The target was the transcription regulator AsnC/Lrp ligand binding domain-containing protein.

Target sequence: MTKNAGKIYLLINTEIGKERYVRDELRKLEHVNSADMITGRYDIIATLEGESVGEIFATVINSIRAIKGIVRTETNVVFN

Starting antibody Fv (heavy chain H: and light chain L:, each numbered sequentially): VH: EVQLVESGGGLVQPGGSLRLSCAASGFDAINSTAHWVRQAPGKGLEWVASILVIFSYISYADSVKGRFTISADTSKNTAYLQMNSLRAEDTAVYYCARPHFEDIDEMGPLKDYWGQGTLVTVSS VL: DIQMTQSPSSLSASVGDRVTITCRASQSVLNSLAWYQQKPGKAPKLLIYSADNLESGVPSRFSGSRSGTDFTLTISSLQPEDFATYYCQQTYSSRRTFGQGTKVEIK

Folding the sequences together gives this model.
């Protein structure tokens, strides 16, 4: 039995000038509900949802890593 | 310096069981992901099962679901494939493959390391 | 599962030939595709990762490219050691499915 729907906030830094490109590529991915350019320490925040955290990453992690222009990410798993 | 060593293959009768091991060395990170891939004699590569330890996520190919169980012991840097109810069509070399980076936030090469394989023969 | 359809299943070529192998994914896998070379009795050897990145120690005559869901492995000038079977693999999902393979044989 799947006990927890998975939700993740992904904080992303990009190479200078790649913010829009990275945002737009993120928005194309399965499990990505939103991706927005933001102010502050990170350039983009994305929300990811699925039946579990494991399913989300099993499906999309390599695709996120393959987006050119991402410098680093910080994964924040939502607890309910 | 990364090495993956598969073991546990051998000759077994149909309906029998074997447990394969994939021991890793040279990794700095805790083992979190492993894939088992097999190749029947003269045939192509077939994905069998995956485990993402950090997320307790496991998946199986339809051909082995219900008969094979993938697991891992992170304290030993070892992944396992328990194979039950073996059939002649399970005869293959079994490879273990593990990602170059296991940290989900690490931005590095998207590639797997492979072992040299262990032969499983299921024969009457 | 994401189906990887590889073509041709086999080809015959001479040393010096340009060889092209294609792989089509049944859905978008972005750049998450690897190419492997396998010789008889050996484990697969990684050639290309992330669609177009050459693995360390792999000769520059190998290259990869992507157009949508279509991926291409190219050997610009075939050498004697390149006669082998080649596989594509999607690395988009943990269910690491493979193409059927392409056997490159001496003409």
């Amino acid at each position: 039995m799947t006990k927890n729907a998975g939700k993740i906030y992904l904080l992303i830094n990009t190479e200078i000038g790649k913010e829009r490109y990275v945002r737009d590529e993120l928005r194309k991915l399965e499990h990505v509900n939103s991706a927005d350019m933001i102010t502050g320490r990170y350039d983009i925040i994305a929300t990811l949802e699925g039946e579990s955290v494991g399913e989300i990453f099993a499906t999309v992690i390599n695709s996120i890593r393959a987006i050119k222009g991402i410098v680093r990410t910080e994964t924040n798993v939502v607890f309910n | 310096e990364v090495q993956l060593v598969e073991s546990g293959g051998g000759l077994v009768q149909p309906g029998g069981s074997l447990r394969l091991s994939c021991a890793a060395s040279g990794f700095d990170a805790i083992n979190s992901t492993a894939h088992w891939v097999r190749q029947a004699p003269g045939k192509g590569l077939e994905w069998v099962a995956s485990i993402l330890v950090i997320f307790s996520y496991i998946s199986y190919a339809d051909s082995v679901k219900g008969r094979f169980t993938i697991s891992a012991d992170t304290s030993k840097n070892t992944a396992y494939l328990q194979m039950n109810s073996l059939r002649a069509e399970d005869t293959a070399v079994y490879y273990c493959a593990r990602p170059h980076f296991e940290d989900i936030d690490e931005m590095g090469p998207l590639k797997d390391y492979w072992g040299q394989g262990t032969l499983v023969t299921v024969s009457s | 599962d994401i189906q990887m359809t590889q073509s041709p299943s086999s080809l015959s070529a001479s040393v010096g030939d340009r060889v092209t192998i294609t792989c089509r994914a049944s859905q978008s896998v972005l750049n998450s595709l690897a190419w492997y070379q396998q010789k008889p009795g050996k484990a697969p050897k990684l050639l290309i990762y992330s669609a177009d990145n050459l693995e360390s120690g792999v000769p520059s005559r190998f290259s990869g490219s992507r157009s949508g869901t279509d991926f291409t492995l190219t050997i610009s000038s075939l050498q004697p050691e390149d006669f082998a079977t080649y596989y594509c693999q999607q690395t988009y999902s943990s269910r690491r499915t493979f193409g059927q393979g392409t056997k490159v044989e001496i003409k």

All structures and effects on binding were predicted computationally, not measured.

Combining H:F55Y in CDR-H2 with L:S32D in CDR-L1 weakened the modelled interaction relative to the starting antibody, which remained the parent. The pair added a hydroxyl to an aromatic ring and a negative charge to the light chain. Neither antibody could be placed reliably on the target, so no contact explained the difference.

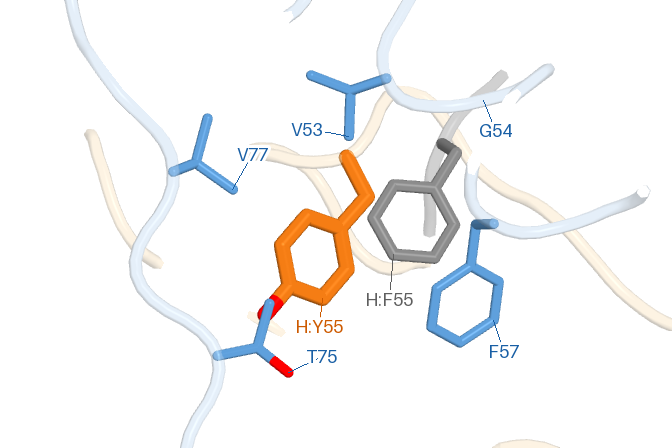
H:F55Y near target Val53, Gly54 and Phe57, with the old side chain in gray, the new one in orange and target residues in blue. Throughout, dashed lines are the polar contacts of just the one model drawn; a bond that most other predictions lack is treated as absent in the text.

H:Y57D, also in CDR-H2, gave a weaker modelled interaction. A small carboxylate replaced a large aromatic ring, but the binding mode stayed uncertain and the cause could not be traced.

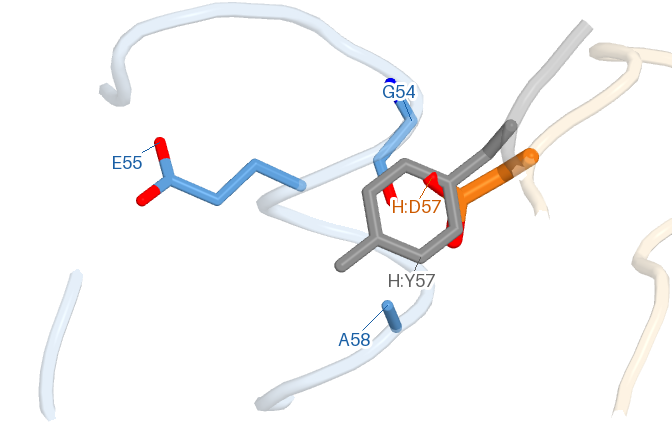
H:Y57D with target Gly54, Glu55 and Ala58.

With H:Y57F, the modelled interaction again weakened. This substitution kept the ring and removed only its hydroxyl. Without a dependable pose, that group could not be assigned a partner on the target.

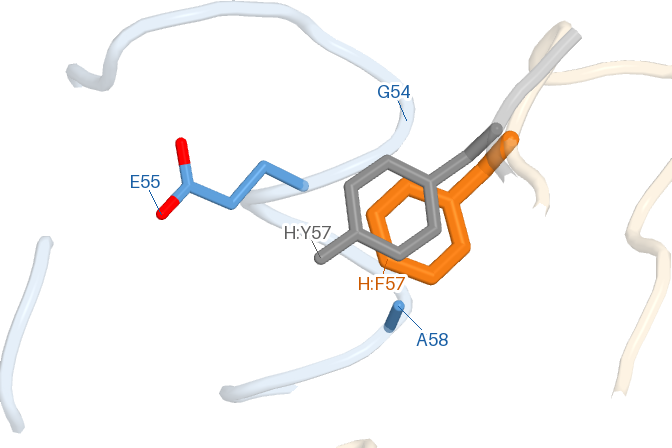
H:Y57F beside target Gly54, Glu55 and Ala58.

The double mutant H:F55Y/H:Y57L was likewise modelled to interact more weakly. Its placement was unresolved, and the effect could not be divided between the added hydroxyl and the change from aromatic to aliphatic. The starting antibody was still the parent.

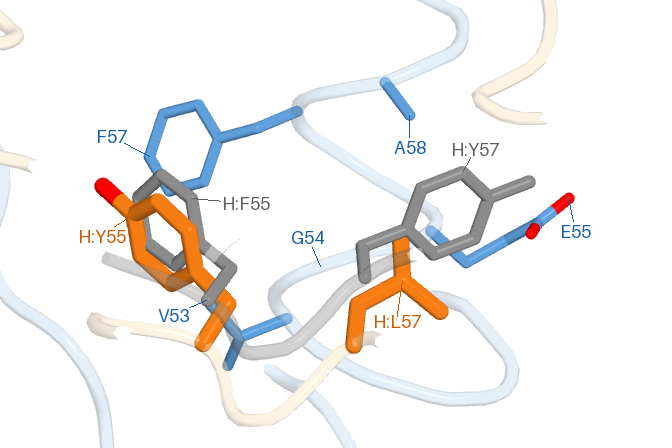
H:F55Y and H:Y57L with target Val53, Gly54, Glu55, Phe57 and Ala58.

H:I104W, in CDR-H3, made the modelled interaction much stronger, and this mutant became the parent. Whereas H:Ile104 had no reliably defined contacts, H:Trp104 lay against target Ile61, Ile64 and Arg65. It formed hydrogen bonds with target Thr75 and, through the backbone, with Arg65. The indole offers a broad nonpolar face and a hydrogen-bond donor, which plausibly helped settle the loop on this largely hydrophobic patch.

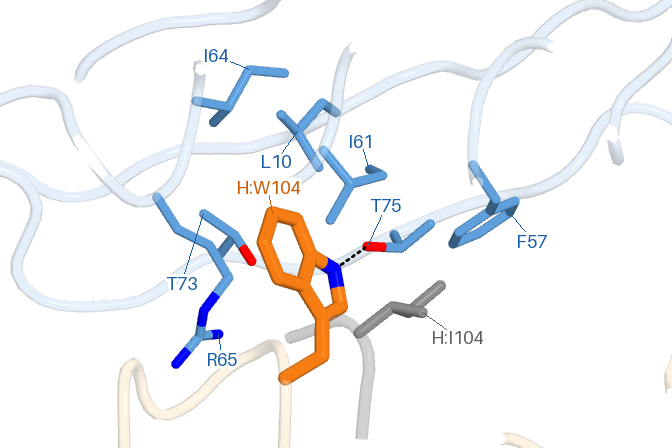
H:I104W among target Leu10, Phe57, Ile61, Ile64, Arg65 and Thr75.

Introducing H:Y57W into this parent weakened the modelled interaction. H:Tyr57 had rested on target Gly54, Glu55 and Ala58. Tryptophan kept the packing on Gly54 and Ala58 and hydrogen-bonded to Glu55, while L:Ser94 also reached Ala58. However, H:Trp104 no longer packed against target Arg65, and H:Asp105 lost a main-chain hydrogen bond with target Thr73. The larger ring may have shifted the antibody at the expense of CDR-H3.

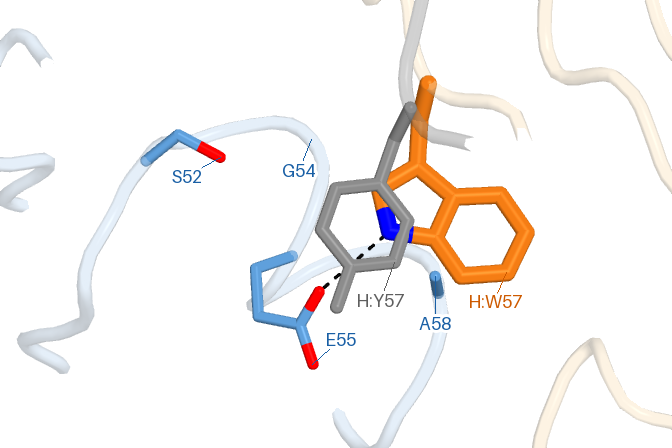
H:Y57W with target Ser52, Gly54, Glu55 and Ala58.

The mutant carrying H:E106Y in CDR-H3 and L:L30V in CDR-L1 also showed a weaker modelled interaction. The salt bridge from H:Glu106 to target Arg72 gave way to a backbone hydrogen bond with Arg65, and the shorter L:Val30 touched target Ser63 instead of Leu29. H:Asp105 and H:Leu110 gained packing, but the same CDR-H3 contacts were lost as with H:Y57W, along with that of L:Ser50 on target Ala66. Removing the charge pair may have contributed, although neither substitution was tested alone.

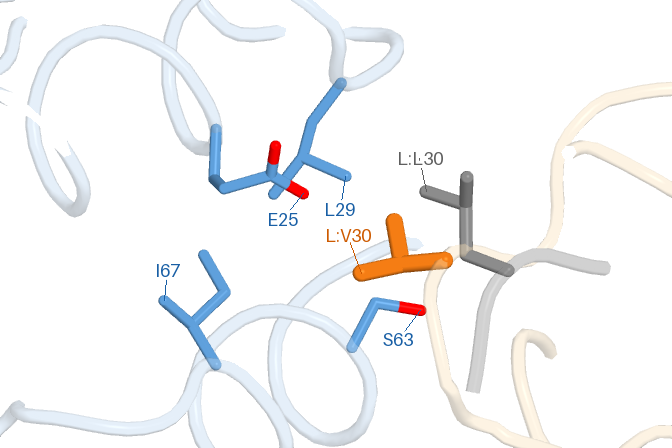
L:L30V with target Glu25, Leu29, Ser63 and Ile67.

L:Y92G, in CDR-L3, strengthened the modelled interaction and was carried forward. The tyrosine had only grazed target Glu30, Thr59 and Ser63, and the glycine made similarly marginal contact around Ala58 to Ser63. The main changes lay elsewhere: H:Leu110 packed on target Arg65 and Ala66, and L:Val29 formed a backbone hydrogen bond with Ser63. Contacts of H:Phe101 with Arg65, H:Asp105 with the Thr73 main chain and L:Ser32 with Ser63 were given up. Removing a bulky, little-used ring probably let the neighboring loops sit better on the target helix.

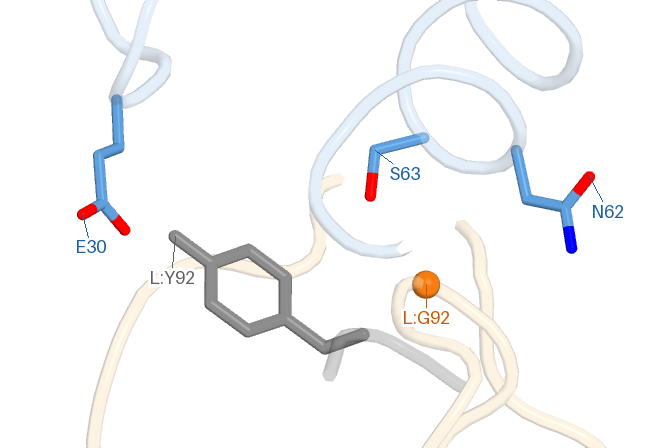
L:Y92G near target Glu30, Asn62 and Ser63.

Together, H:L110W in CDR-H3 and L:S50P in CDR-L2 left the modelled interaction far weaker than that of the new parent. H:Trp110 lay on target Asn62, abandoning the leucine's contacts with Arg65 and Ala66, while L:Pro50 packed on Ala66, which the serine had only brushed. L:Ser32 regained its hydrogen bond to target Ser63, but L:Val29 lost its own, and L:Leu30 left target Glu25 and Ile67. Either the bulky indole or the rigid proline could have disturbed the fit.

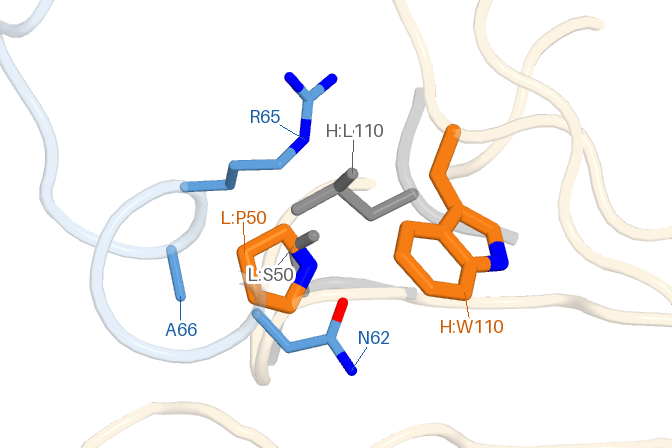
H:L110W and L:S50P with target Asn62, Arg65 and Ala66.

A large drop in modelled interaction strength also followed H:F55I combined with L:N31I in CDR-L1. In the parent, H:Phe55 packed on target Gly54 and Phe57, and L:Asn31 both packed on target Ala66 and hydrogen-bonded to its backbone. The mutant could no longer be positioned with confidence. Isoleucine provides neither a flat ring to lie over glycine nor a side-chain amide, so either loss might have been responsible.

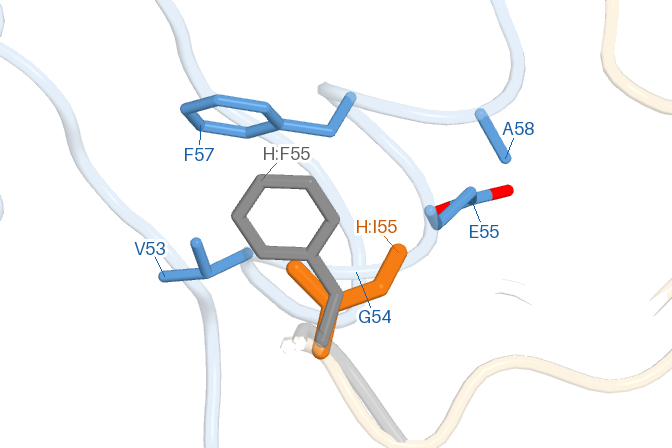
H:F55I, overlaid on the parent's pose, with target Val53, Gly54, Phe57 and Ala58.

The modelled interaction weakened with the single CDR-H3 substitution H:D105Q. The aspartate had packed on target Thr73 and Glu74 and hydrogen-bonded to Thr73 and Thr75, including the backbone of the latter. Glutamine kept only a faint contact with Thr73, and H:Trp104 lost its backbone hydrogen bond to target Arg65. A short carboxylate appeared to suit the donors along this strand better than a longer, neutral amide.

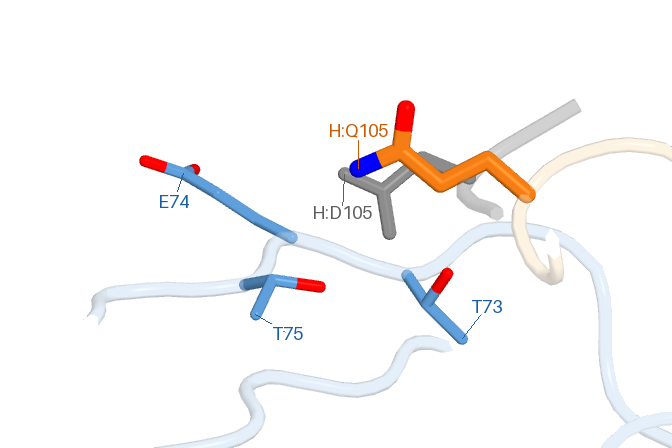
H:D105Q beside target Thr73, Glu74 and Thr75.

Pairing H:M107R in CDR-H3 with L:L30I made the modelled interaction much weaker. H:Met107 had packed on target Ile70, whereas arginine found no stable partner. L:Ile30 retained target Leu29 but not the leucine's contacts with Glu25 and Ile67. Packing also disappeared between H:Leu52 and target Ala58, H:Asp105 and Glu74, and H:Leu110 and Arg65. A positive charge was probably ill suited to a nonpolar site near target Arg65 and Arg72, though the light-chain substitution may have shared the cost.

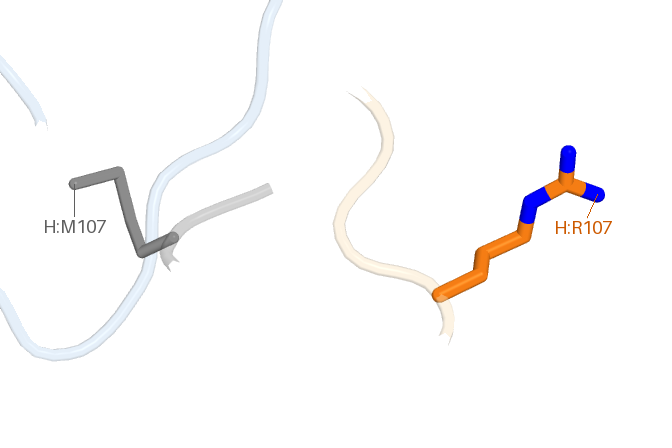
H:M107R, with the parent overlaid on the mutant's pose and no target residue near enough to be drawn.

For L:L30N with L:S50G, the modelled interaction was again far weaker. Asparagine kept only target Leu29 among the leucine's partners, and glycine, like serine, scarcely reached target Ala66. H:Leu110 left target Arg65 and Ala66, and L:Val29 lost its backbone bond to Ser63. New hydrogen bonds from L:Ser32 to Ser63 and L:Asn53 to target Lys68 evidently did not compensate. Every replacement of L:Leu30 had accompanied a weaker prediction, hinting that leucine fitted well, but each came with a second substitution.

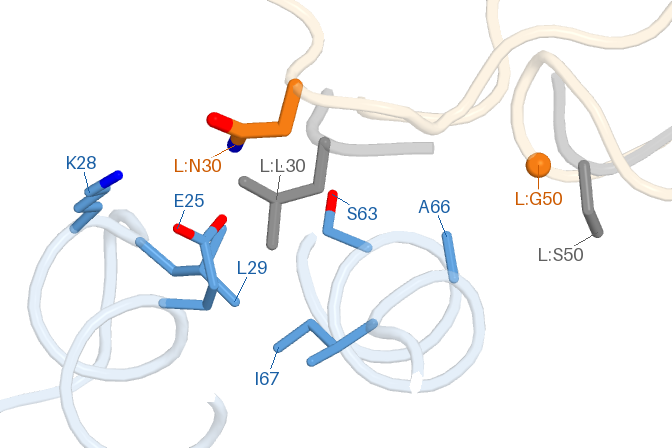
L:L30N and L:S50G with target Glu25, Leu29, Ser63, Ala66 and Ile67.

H:P99E together with the reversion H:W104I, both in CDR-H3, produced a stronger modelled interaction, and the mutant became the parent. Proline had made no persistent contact, whereas H:Glu99 hydrogen-bonded to target Asn62. H:Ile104 kept the packing on target Phe57 and Ile61 and the backbone bond to Arg65, but gave up the tryptophan's packing on Leu10, Ile64, Arg65 and Thr75 and its hydrogen bond to Thr75. Nearby, H:Phe101 reached target Ile61, H:Met107 reached Ile64, and H:Asp103 gained a backbone bond to Arg65, while H:Leu110, L:Val29 and L:Leu30 lost some contacts. Releasing the proline constraint and shrinking residue 104 may have let the loop repack, but their effects were not separated. Tryptophan was thus dispensable in this background.

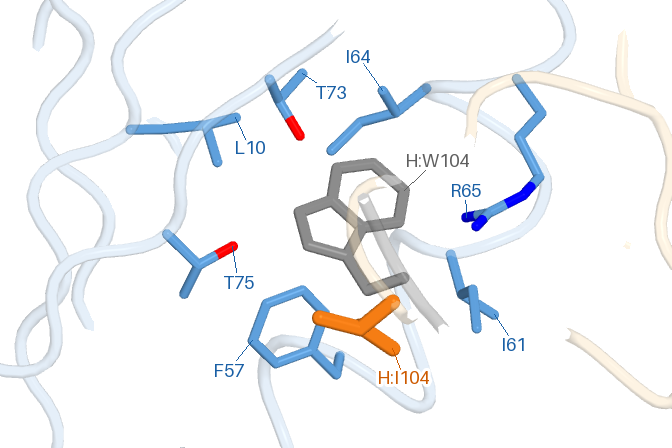
H:W104I among target Leu10, Phe57, Ile61, Ile64, Arg65 and Thr75.

L:R96Y, in CDR-L3, left the modelled interaction essentially unchanged and was not retained. Both arginine and tyrosine only skimmed target Ala58 and Asn62, consistent with a minor role in the interface.

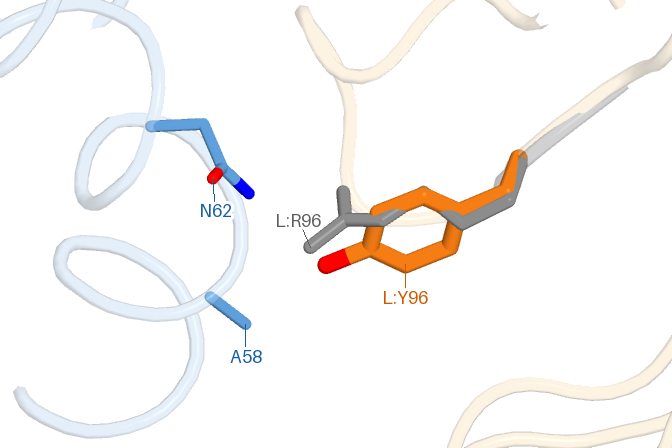
L:R96Y near target Ala58 and Asn62.

The best design overall differed from the starting antibody only by H:P99E and L:Y92G. It had a confidently predicted interface and a much stronger modelled interaction.

Final sequence: VH: EVQLVESGGGLVQPGGSLRLSCAASGFDAINSTAHWVRQAPGKGLEWVASILVIFSYISYADSVKGRFTISADTSKNTAYLQMNSLRAEDTAVYYCAREHFEDIDEMGPLKDYWGQGTLVTVSS VL: DIQMTQSPSSLSASVGDRVTITCRASQSVLNSLAWYQQKPGKAPKLLIYSADNLESGVPSRFSGSRSGTDFTLTISSLQPEDFATYYCQQTGSSRRTFGQGTKVEIK

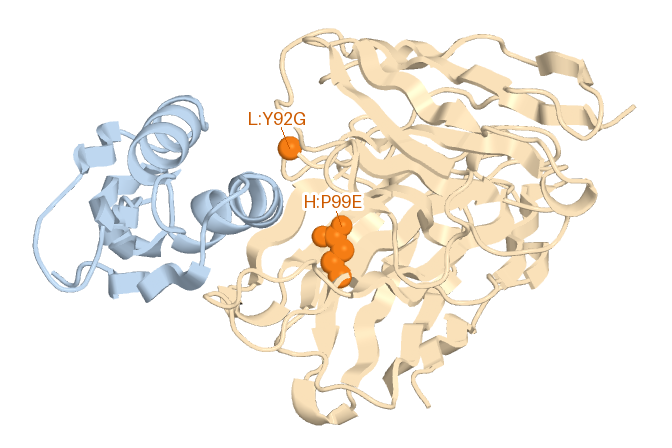
The final complex, with the target in pale blue, the antibody in pale orange and side chains that differ from the start as orange spheres.

The predictions favored a binder that covered the target's helical stretch from Val53 to Ala66 and the adjoining strand, chiefly with CDR-H3. Nonpolar side chains at H:Phe101, H:Ile104, H:Met107 and H:Leu110 covered target Phe57, Ile61, Ile64, Arg65 and Ile70, and the loop backbone hydrogen-bonded to Arg65. Carboxylates supplied polar anchors: H:Asp105 at target Thr73 and Thr75, H:Glu99 at Asn62, and L:Asp52 at Lys68. The aromatic H:Phe55 and H:Tyr57 lay over the surface around target Gly54, with tyrosine preferred to every alternative tried at 57. In the light chain, glycine was favored over tyrosine at L:92, and leucine was retained at L:30.

The predictions argued against lengthening and neutralizing H:Asp105 or enlarging H:Tyr57. Less certainly, because these substitutions came in pairs, they disfavored a positive charge at H:107, a bulky ring at H:110, loss of the acid at H:106, and replacement of H:Phe55, L:Leu30, L:Asn31 or L:Ser50.